The target is a DUF6932 family protein from Pseudonocardia.

Target sequence: MLPELVVSEDDEQQFVLPWSEEPWPATWQEVERTFGTTDHRRSLLSLASSRLFELQAAGIPIYAAWINGSFVTAREHPNDIDVVVLIDGDRSAASREATGLSPAAWLDATHVLRNARYERGGTAADHRSDFRFVTFYAEEARWTATAQDELDHWFTVWSRLEVGPRDRSGRGKMVEDAKGFVEVRW

Starting binder: SIDEEFKIIKDYFKKLAYKLIKKYDSIDEAINTLIKEAKKKYPKQANTPAFKLLVRIFSALISILMNQ

Predicted complex (target, then binder):
């Protein structure tokens, strides 16, 4: 269940999810109710939900999705929606073996959907959702160091809040452990 | 090799999908045409799990790119 957005302790101009040691669990319906408050926001949600649905329909087994960016704030007009897809590694291995493809060939084929933003005709709508992927393995399987590092990385990066005036490079000050983000499971 | 043949078929699907995205206004018509033309081009491979994966991937791609 999503908490109420709060005024950031680090920037009184920003309303954010409170920081948490784990991403805030939500259903897609809760995300829609909480963040789908305008036609613009509903269009971003439609892009993200359609892509998540099509990944699953293509046979890419999704464990969860992490949602962040200005979309999960009170920002009136967020430019995009940032998504990390946690792929079920055990089911992915079974699906690949069923095809008889090498790991490289299977990855190459699924890469089309992972990078659809770069493979289409370059419409502005395609730049409004930024999808990244991490493969998650069941507890019985040993976590790879790479998968654990990627999860820790995204958790750390998405818990940061950019505050204050931007410097000459266009970056503001980054405050660690300053806000939360959302996890949706299926 | 199996991988080399698969890559050739994948490249065909990719070229076809991008043509259909430009040609059709209807997602369903584009997807139905993709499936029909791909099975016509590669009838011997059409029932293989690898071919069915490509159908799913490129049907999904068409839906994503046309739904914007």
């Amino acid at each position: 269940m999503l908490p109420e957005l709060v005024v950031s302790e680090d920037d009184e101009q920003q309303f954010v999810l409170p920081w948490s040691e784990e991403p805030w669990p939500a259903t897609w319906q809760e995300v829609e109710r909480t963040f789908g408050t305008t036609d613009h926001r509903r269009s971003l949600l439609s892009l993200a939900s359609s892509r998540l649905f099509e990944l699953q329909a293509a046979g890419i087994p999704i464990y969860a999705a992490w949602i962040n960016g200005s979309f999960v704030t009170a920002r009136e007009h967020p430019n995009d929606i940032d998504v990390v897809v946690l792929i079920d590694g055990d089911r992915s291995a079974a699906s690949r073996e069923a095809t008889g493809l090498s790991p490289a060939a299977w990855l190459d084929a699924t890469h089309v959907l992972r990078n659809a933003r770069y493979e289409r005709g370059g419409t502005a709508a395609d730049h409004r959702s930024d999808f990244r992927f991490v493969t998650f393995y069941a507890e019985e399987a040993r976590w790879t160091a790479t998968a654990q590092d990627e999860l820790d990385h995204w958790f750390t990066v998405w818990s940061r809040l950019e505050v204050g005036p931007r410097d000459r490079s266009g970056r503001g000050k980054m405050v660690e452990d300053a806000k939360g983000f959302v996890e949706v499971r299926w | 090799s199996i991988d080399e043949e698969f890559k050739i078929i994948k490249d065909y699907f990719k070229k076809l999908a991008y043509k259909l995205i430009k040609k059709y206004d209807s997602i369903d018509e584009a997807i139905n045409t993709l499936i029909k033309e791909a099975k016509k081009k590669y009838p011997k491979q059409a029932n293989t799990p690898a071919f069915k994966l490509l159908v799913r991937i490129f049907s999904a791609l068409i839906s994503i790119l046309m739904n914007q």

The structures and outcomes below are all computed predictions, and none has been checked at the bench.

## Design 1: Leu65→Met

Leu65, near the end of the binder's third helix, rests against Arg120 in a target loop. Compared with the starting binder, Leu65→Met produces about equivalent predicted binding. Methionine reaches the target's Ala116 and makes a backbone hydrogen bond with Arg120, but binder residues Tyr18 and Gln68 let go of that arginine. The gains and losses may cancel, and the starting binder remains the working design.

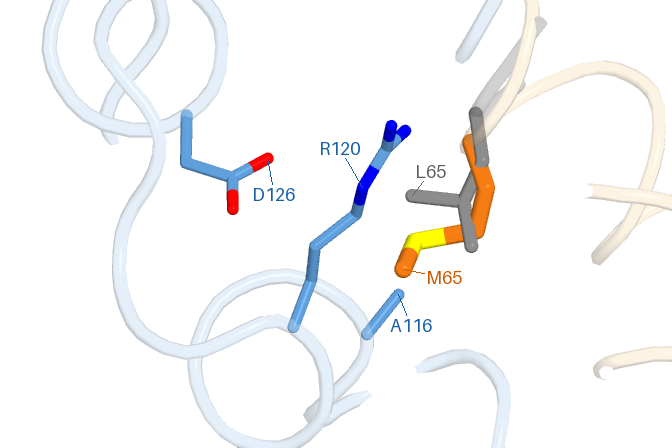
Leu65→Met near target Ala116, Arg120 and Asp126, with the old side chain gray, the new one orange and target residues blue. Each close-up shows one of several predicted models, with close polar atoms joined by dashes; the text follows the consensus of the predictions, so the two can differ.

## Design 2: Ser63→Ala

Ser63, also in the third helix, touches the target's Glu54 and hydrogen bonds to it. Ser63→Ala appears to boost predicted binding, and it joins the working design. Alanine still sits against Glu54 without the hydrogen bond, while the binder's Lys14 loses its salt bridge to target Glu119, and its Tyr18 and Leu65 come off Arg120. The contacts don't explain the gain, but they suggest that the serine hydroxyl is dispensable.

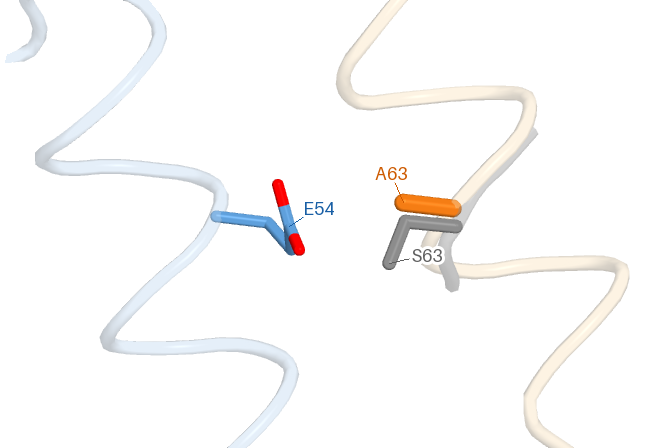
Ser63→Ala beside target Glu54.

## Design 3: Tyr24→Leu + Leu53→Met + Ile64→Leu

The binder's Tyr24 lies in a loop with no lasting target contact. In the third helix, Leu53 meets the target's Trp106, and Ile64 lies against its Arg51 and Glu54. The short version for this trio: likely worse binding, so it is dropped. Leu24 stays clear of the target and Met53 keeps Trp106, but Leu64 loses Glu54. The binder's Ile57 also leaves target Thr110, and its Asn67 loses a hydrogen bond to Ser50. The third helix may sit less snugly, though no single mutation can be blamed.

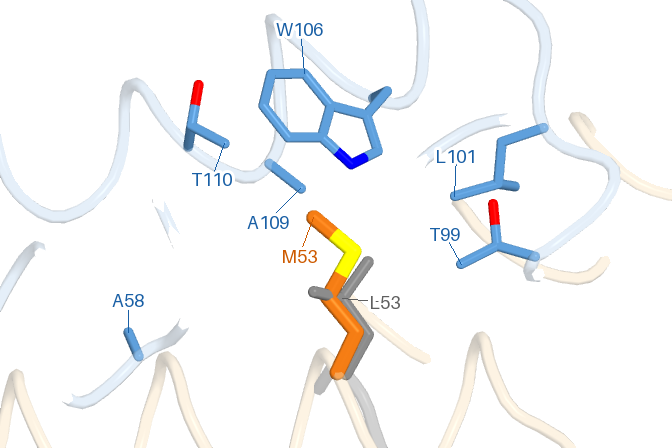
Leu53→Met among target Leu101, Trp106, Ala109 and Thr110.

## Design 4: Tyr18→Phe

Tyr18, in the binder's first helix, now only grazes the target's Tyr118. All told, the Tyr18→Phe variant is predicted to bind much as the working design does, and it is not kept. Phe18 leans on target Glu119 and the binder's Lys14 regains its salt bridge there, while Ile57 slips off target Val112. The tyrosine hydroxyl seems to matter little at this edge of the interface.

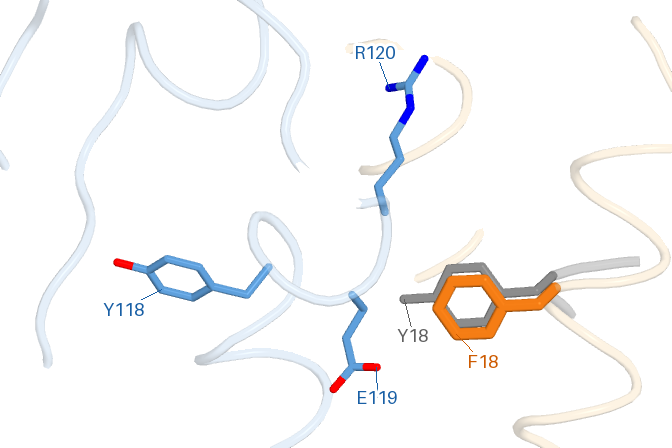
Tyr18→Phe near target Tyr118, Glu119 and Arg120.

## Design 5: Leu53→Phe

The binder's Leu53 has its steady contact with the target's Trp106. My guess from the modelling is that Leu53→Phe strengthens binding, and it is carried forward. The ring keeps Trp106 and adds target Thr99, Leu101 and Ala109. The binder's Phe6 picks up Ala105, although a few contacts fade, including Asp3's hydrogen bond to the backbone of target Ser102. A broad, nonpolar ring probably fills this largely hydrophobic pocket better than leucine does.

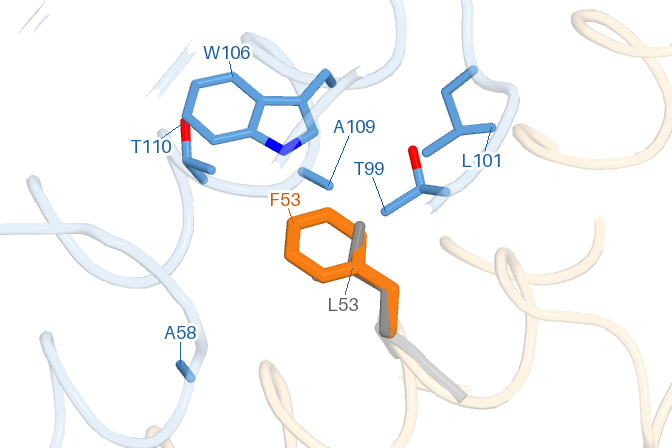
Leu53→Phe among target Thr99, Leu101, Trp106 and Ala109.

## Design 6: Lys22→Trp + Ile64→Leu

Lys22, in the binder's first helix, has no stable partner on the target, while Ile64 lies on the target's Arg51 and Glu54. Against the working design, the pair produces looser predicted binding and is set aside. Trp22 reaches target Glu119 and Arg120, Leu64 keeps both of isoleucine's partners, and the binder's Lys10 packs less closely on target Asp108. These contacts don't account well for the decline, and either mutation could be responsible.

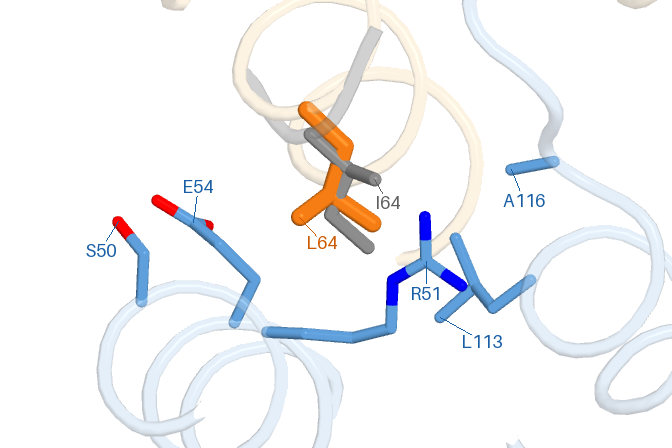
Ile64→Leu near target Arg51, Glu54 and Leu113.

## Design 7: Ile64→Thr

Here the binder's Ile64, with its contacts to target Arg51 and Glu54, changes alone. Ile64→Thr appears to compromise predicted binding, so isoleucine stays. Threonine only brushes those residues, and the binder's Leu61 loses target Val112. Although arginine and glutamate are charged, the stems of their side chains offer nonpolar surface. Threonine branches like isoleucine, but is probably too short and polar to cover them.

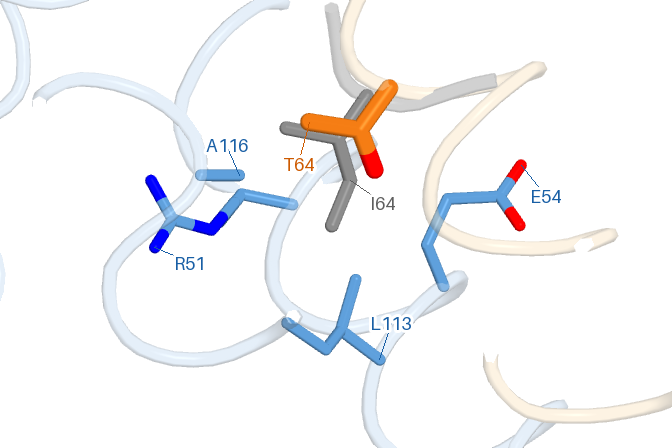
Ile64→Thr near target Arg51, Glu54, Leu113 and Ala116.

## Design 8: Lys10→Leu + Lys19→Glu + Ile21→Met

These mutations all fall in the binder's first helix. Lys10 forms a salt bridge with the target's Asp108 and touches Ala109, Lys19 has no regular contact, and Ile21 skims target Arg120. The short version: likely better binding, and all three enter the working design. Leu10 lies against Asp108 without a salt bridge, Glu19 and Met21 make no steady contact, and the binder's Phe53 gains target Thr110. Nonpolar packing at position 10 may be an adequate trade for the charge pair, but the credit belongs to the set.

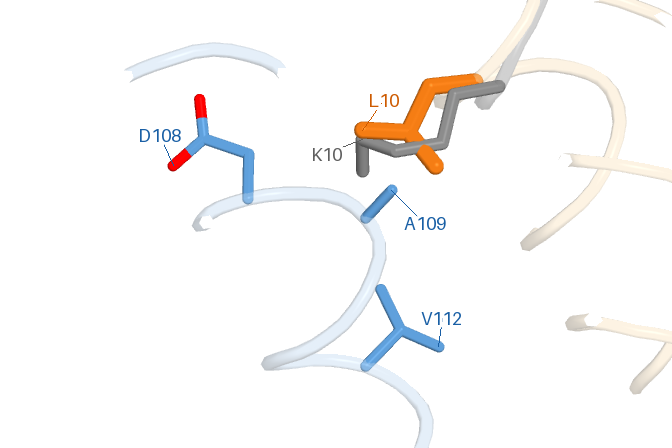
Lys10→Leu beside target Asp108, Ala109 and Val112.

## Design 9: Leu54→Trp + Arg56→Met + Ala60→Lys

In the binder's third helix, Leu54 is just within reach of the target's Ala109, Arg56 rests on Ala58, and Ala60 fits against Glu54 and Leu113. All told, this variant is predicted to bind far more weakly, and it is discarded. No reliable bound arrangement emerges, so there are no new contacts to read. Lysine may be too long for the space alanine occupies, or tryptophan may crowd its neighbors, but the effects can't be separated.

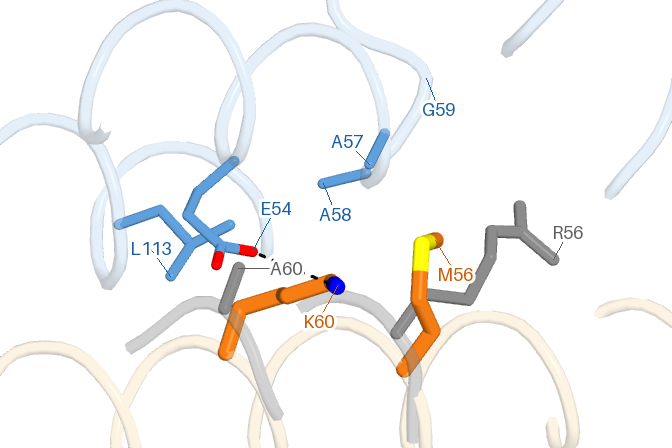
Ala60→Lys and Arg56→Met near target Glu54, Ala57, Ala58 and Leu113.

## Design 10: Phe6→Leu + Phe53→Tyr + Leu65→Phe

Phe6, in the binder's first helix, covers the target's Leu101, Ala105 and Ala109. Phe53 occupies the adjoining Trp106 pocket, and Leu65 touches target Ala116. My guess from the prediction is that these mutations weaken binding severely, so none is kept. The binder can no longer be placed with confidence. Shrinking residue 6, putting a hydroxyl into a nonpolar pocket and enlarging residue 65 are all plausible causes.

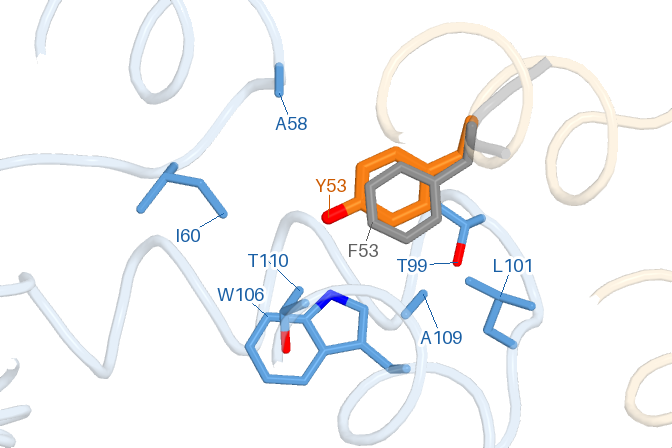
Phe53→Tyr among target Thr99, Leu101, Trp106 and Ala109.

## Design 11: Ile57→Tyr

Ile57, in the middle of the binder's contact face, nestles against Ala109, Thr110 and Leu113 on a target helix. Compared with the working design, Ile57→Tyr produces much looser predicted binding and is rejected. It yields no trustworthy complex, and this time a single mutation is responsible. The site probably suits a compact aliphatic side chain and lacks room for a long ring with a polar tip.

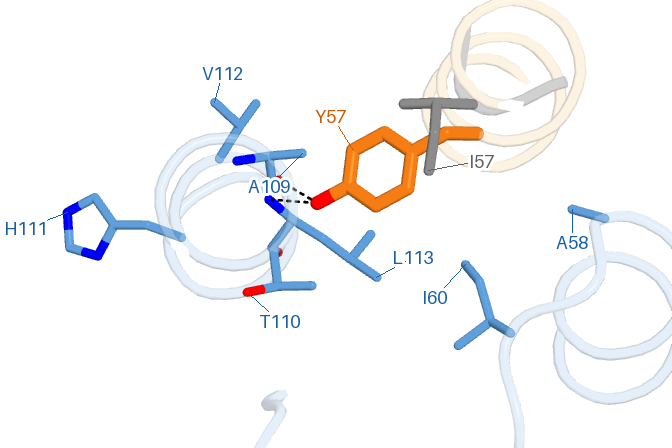
Ile57→Tyr near target Ala109, Thr110, Val112 and Leu113.

## Design 12: Asn67→Phe + Gln68→Arg

At the binder's C-terminal tail, Asn67 makes only glancing contact with the target's Leu47 and Ser50, and Gln68 touches its Asp126. Asn67→Phe + Gln68→Arg appears to improve predicted binding, and both are carried forward. Phe67 settles onto target Ser46, Leu47 and Ser50, whereas Arg68 finds no lasting partner. The ring may extend the interface along that target helix, though neither mutation is tried alone.

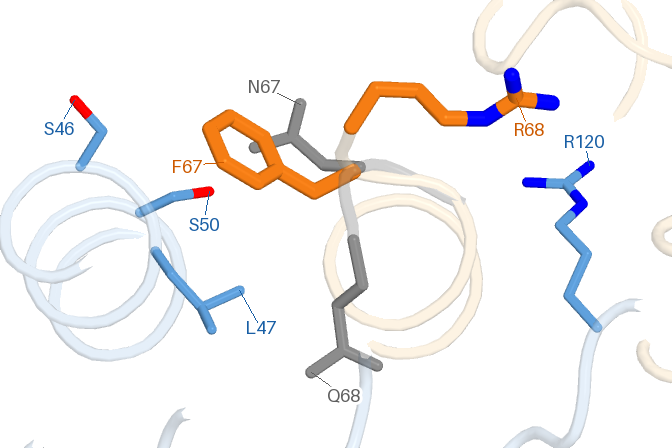
Gln68→Arg and Asn67→Phe near target Ser46, Leu47, Ser50 and Arg120, with the old binder overlaid on the new pose.

## Design 13: Tyr18→Gly + Lys22→Glu + Phe53→Asp

The binder's Tyr18 just brushes target Arg117, Lys22 has no steady contact, and Phe53 fills the pocket around target Leu101 and Trp106. The short version: likely far worse binding, with no dependable pose, so the working design stands. Aspartate would replace a large nonpolar ring with a small charged group that is costly to bury. That is my main suspect, but glycine could also destabilize the first helix, and the mutations arrive together.

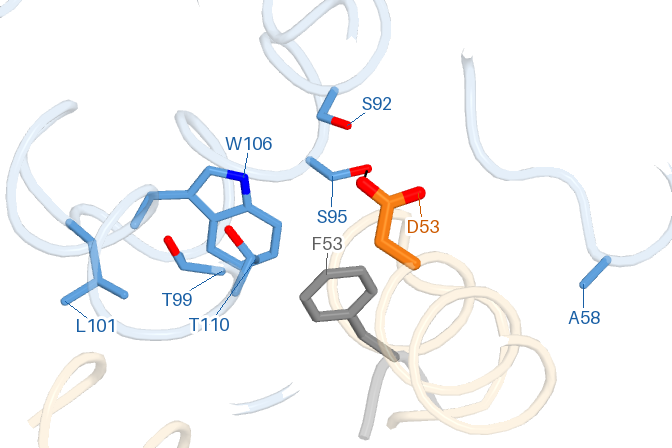
Phe53→Asp among target Thr99, Leu101, Trp106 and Thr110.

## Design 14: Ala63→His

The binder's Ala63 sits against the target's Glu54. All told, the Ala63→His variant is predicted to bind about the same, and alanine is retained. Histidine touches the same glutamate without adding a hydrogen bond. Since both do better than or match what came before without that bond, position 63 probably doesn't need it, and it seems to have room for a larger side chain.

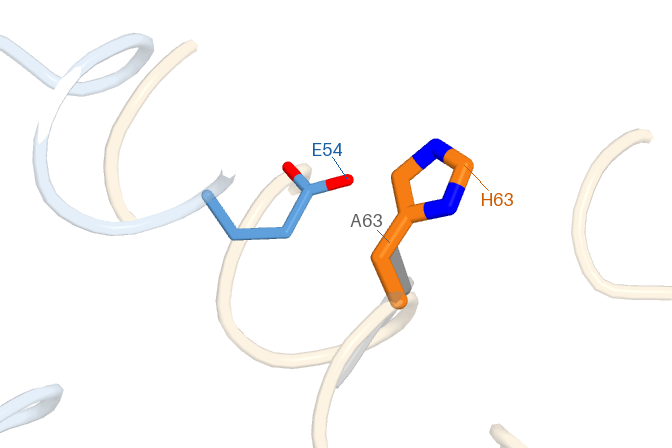
Ala63→His beside target Glu54.

## Design 15: Ile64→Leu

The binder's Ile64 still lies across target Arg51 and Glu54, and leucine is now tried by itself. My guess from the model is that Ile64→Leu weakens binding sharply, so isoleucine stays. Leu64 keeps Arg51 but loses Glu54. The two side chains are isomers, which points to shape: isoleucine branches nearer the backbone and may fit this surface better. Designs 3 and 6 also carry this mutation and decline, though Design 6 keeps Glu54, so that contact is unlikely to be the whole explanation.

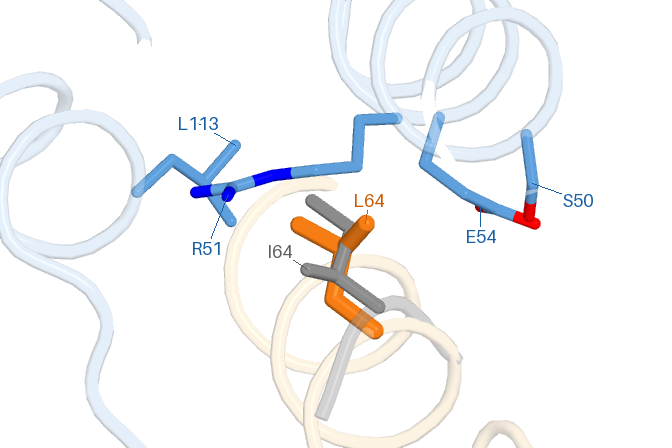
Ile64→Leu near target Ser50, Arg51, Glu54 and Leu113.

## Design 16: Ala50→Tyr + Leu65→Val

Ala50, early in the binder's third helix, touches the target's Leu101, and Leu65 now lies along the target loop at Ala116, Arg117 and Tyr118. Relative to the working design, the pair produces looser predicted binding and is not adopted. Tyr50 keeps Leu101, but Val65 only grazes Tyr118. The binder's Arg56 gains a hydrogen bond to the backbone of target Ala58, while Phe53 loses Thr110. Valine may be too short to reach the loop, or tyrosine may disturb the nearby pocket.

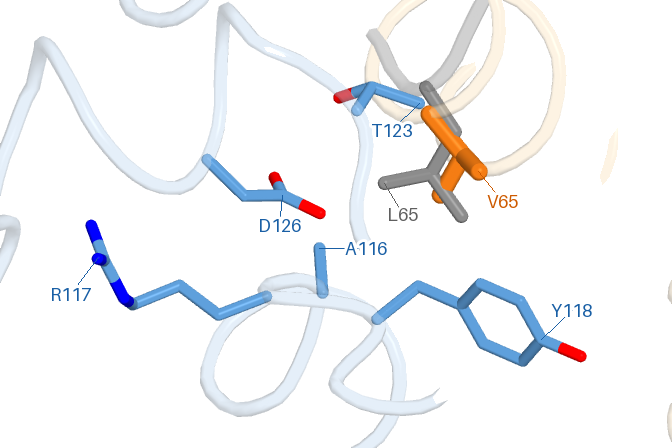
Leu65→Val near target Ala116, Arg117 and Tyr118.

## What the predictions favor

The best overall is Design 12, which carries Lys10→Leu + Lys19→Glu + Ile21→Met + Leu53→Phe + Ser63→Ala + Asn67→Phe + Gln68→Arg. It has a confidently modelled interface and is predicted to bind far better than the starting binder.

Final binder: SIDEEFKIILDYFKKLAYELMKKYDSIDEAINTLIKEAKKKYPKQANTPAFKFLVRIFSALIAILMFR

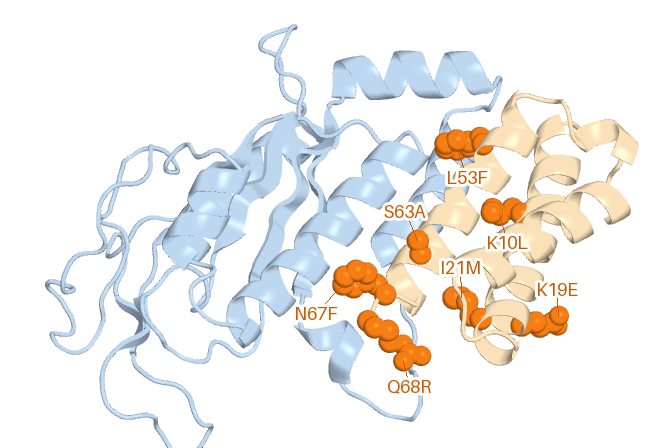
The whole final complex, with the target pale blue, the binder pale orange and side chains that differ from the start as orange spheres.

The predictions favor a mostly nonpolar face on the binder's third helix. Single mutations give the firmest guidance: phenylalanine at 53 for the target's Leu101 and Trp106 pocket, isoleucine at 57 against target Ala109 to Leu113, and isoleucine at 64 across target Arg51 and Glu54. Position 63 does well with alanine or histidine, and position 65 tolerates methionine as well as leucine.

Around that core, the binder's Phe58 and Leu61 cover target Val112, Ala60 fits against Leu113, and Phe6 and Leu10 lie on the target helix at Ala109. Phe67 extends the face to target Leu47, and Asp3 hydrogen bonds to target Ser102. These roles rest on modelled contacts or grouped mutations, so they are less certain.

The predictions argue against tyrosine at binder position 57 and against leucine or threonine at 64. More tentatively, they discourage polar or charged groups at 53 and extra bulk at 54 and 60. The salt bridges from Lys10 and Lys14 and the hydrogen bond from Ser63 all disappear in designs predicted to improve, so close nonpolar fit looks like the better thing to preserve.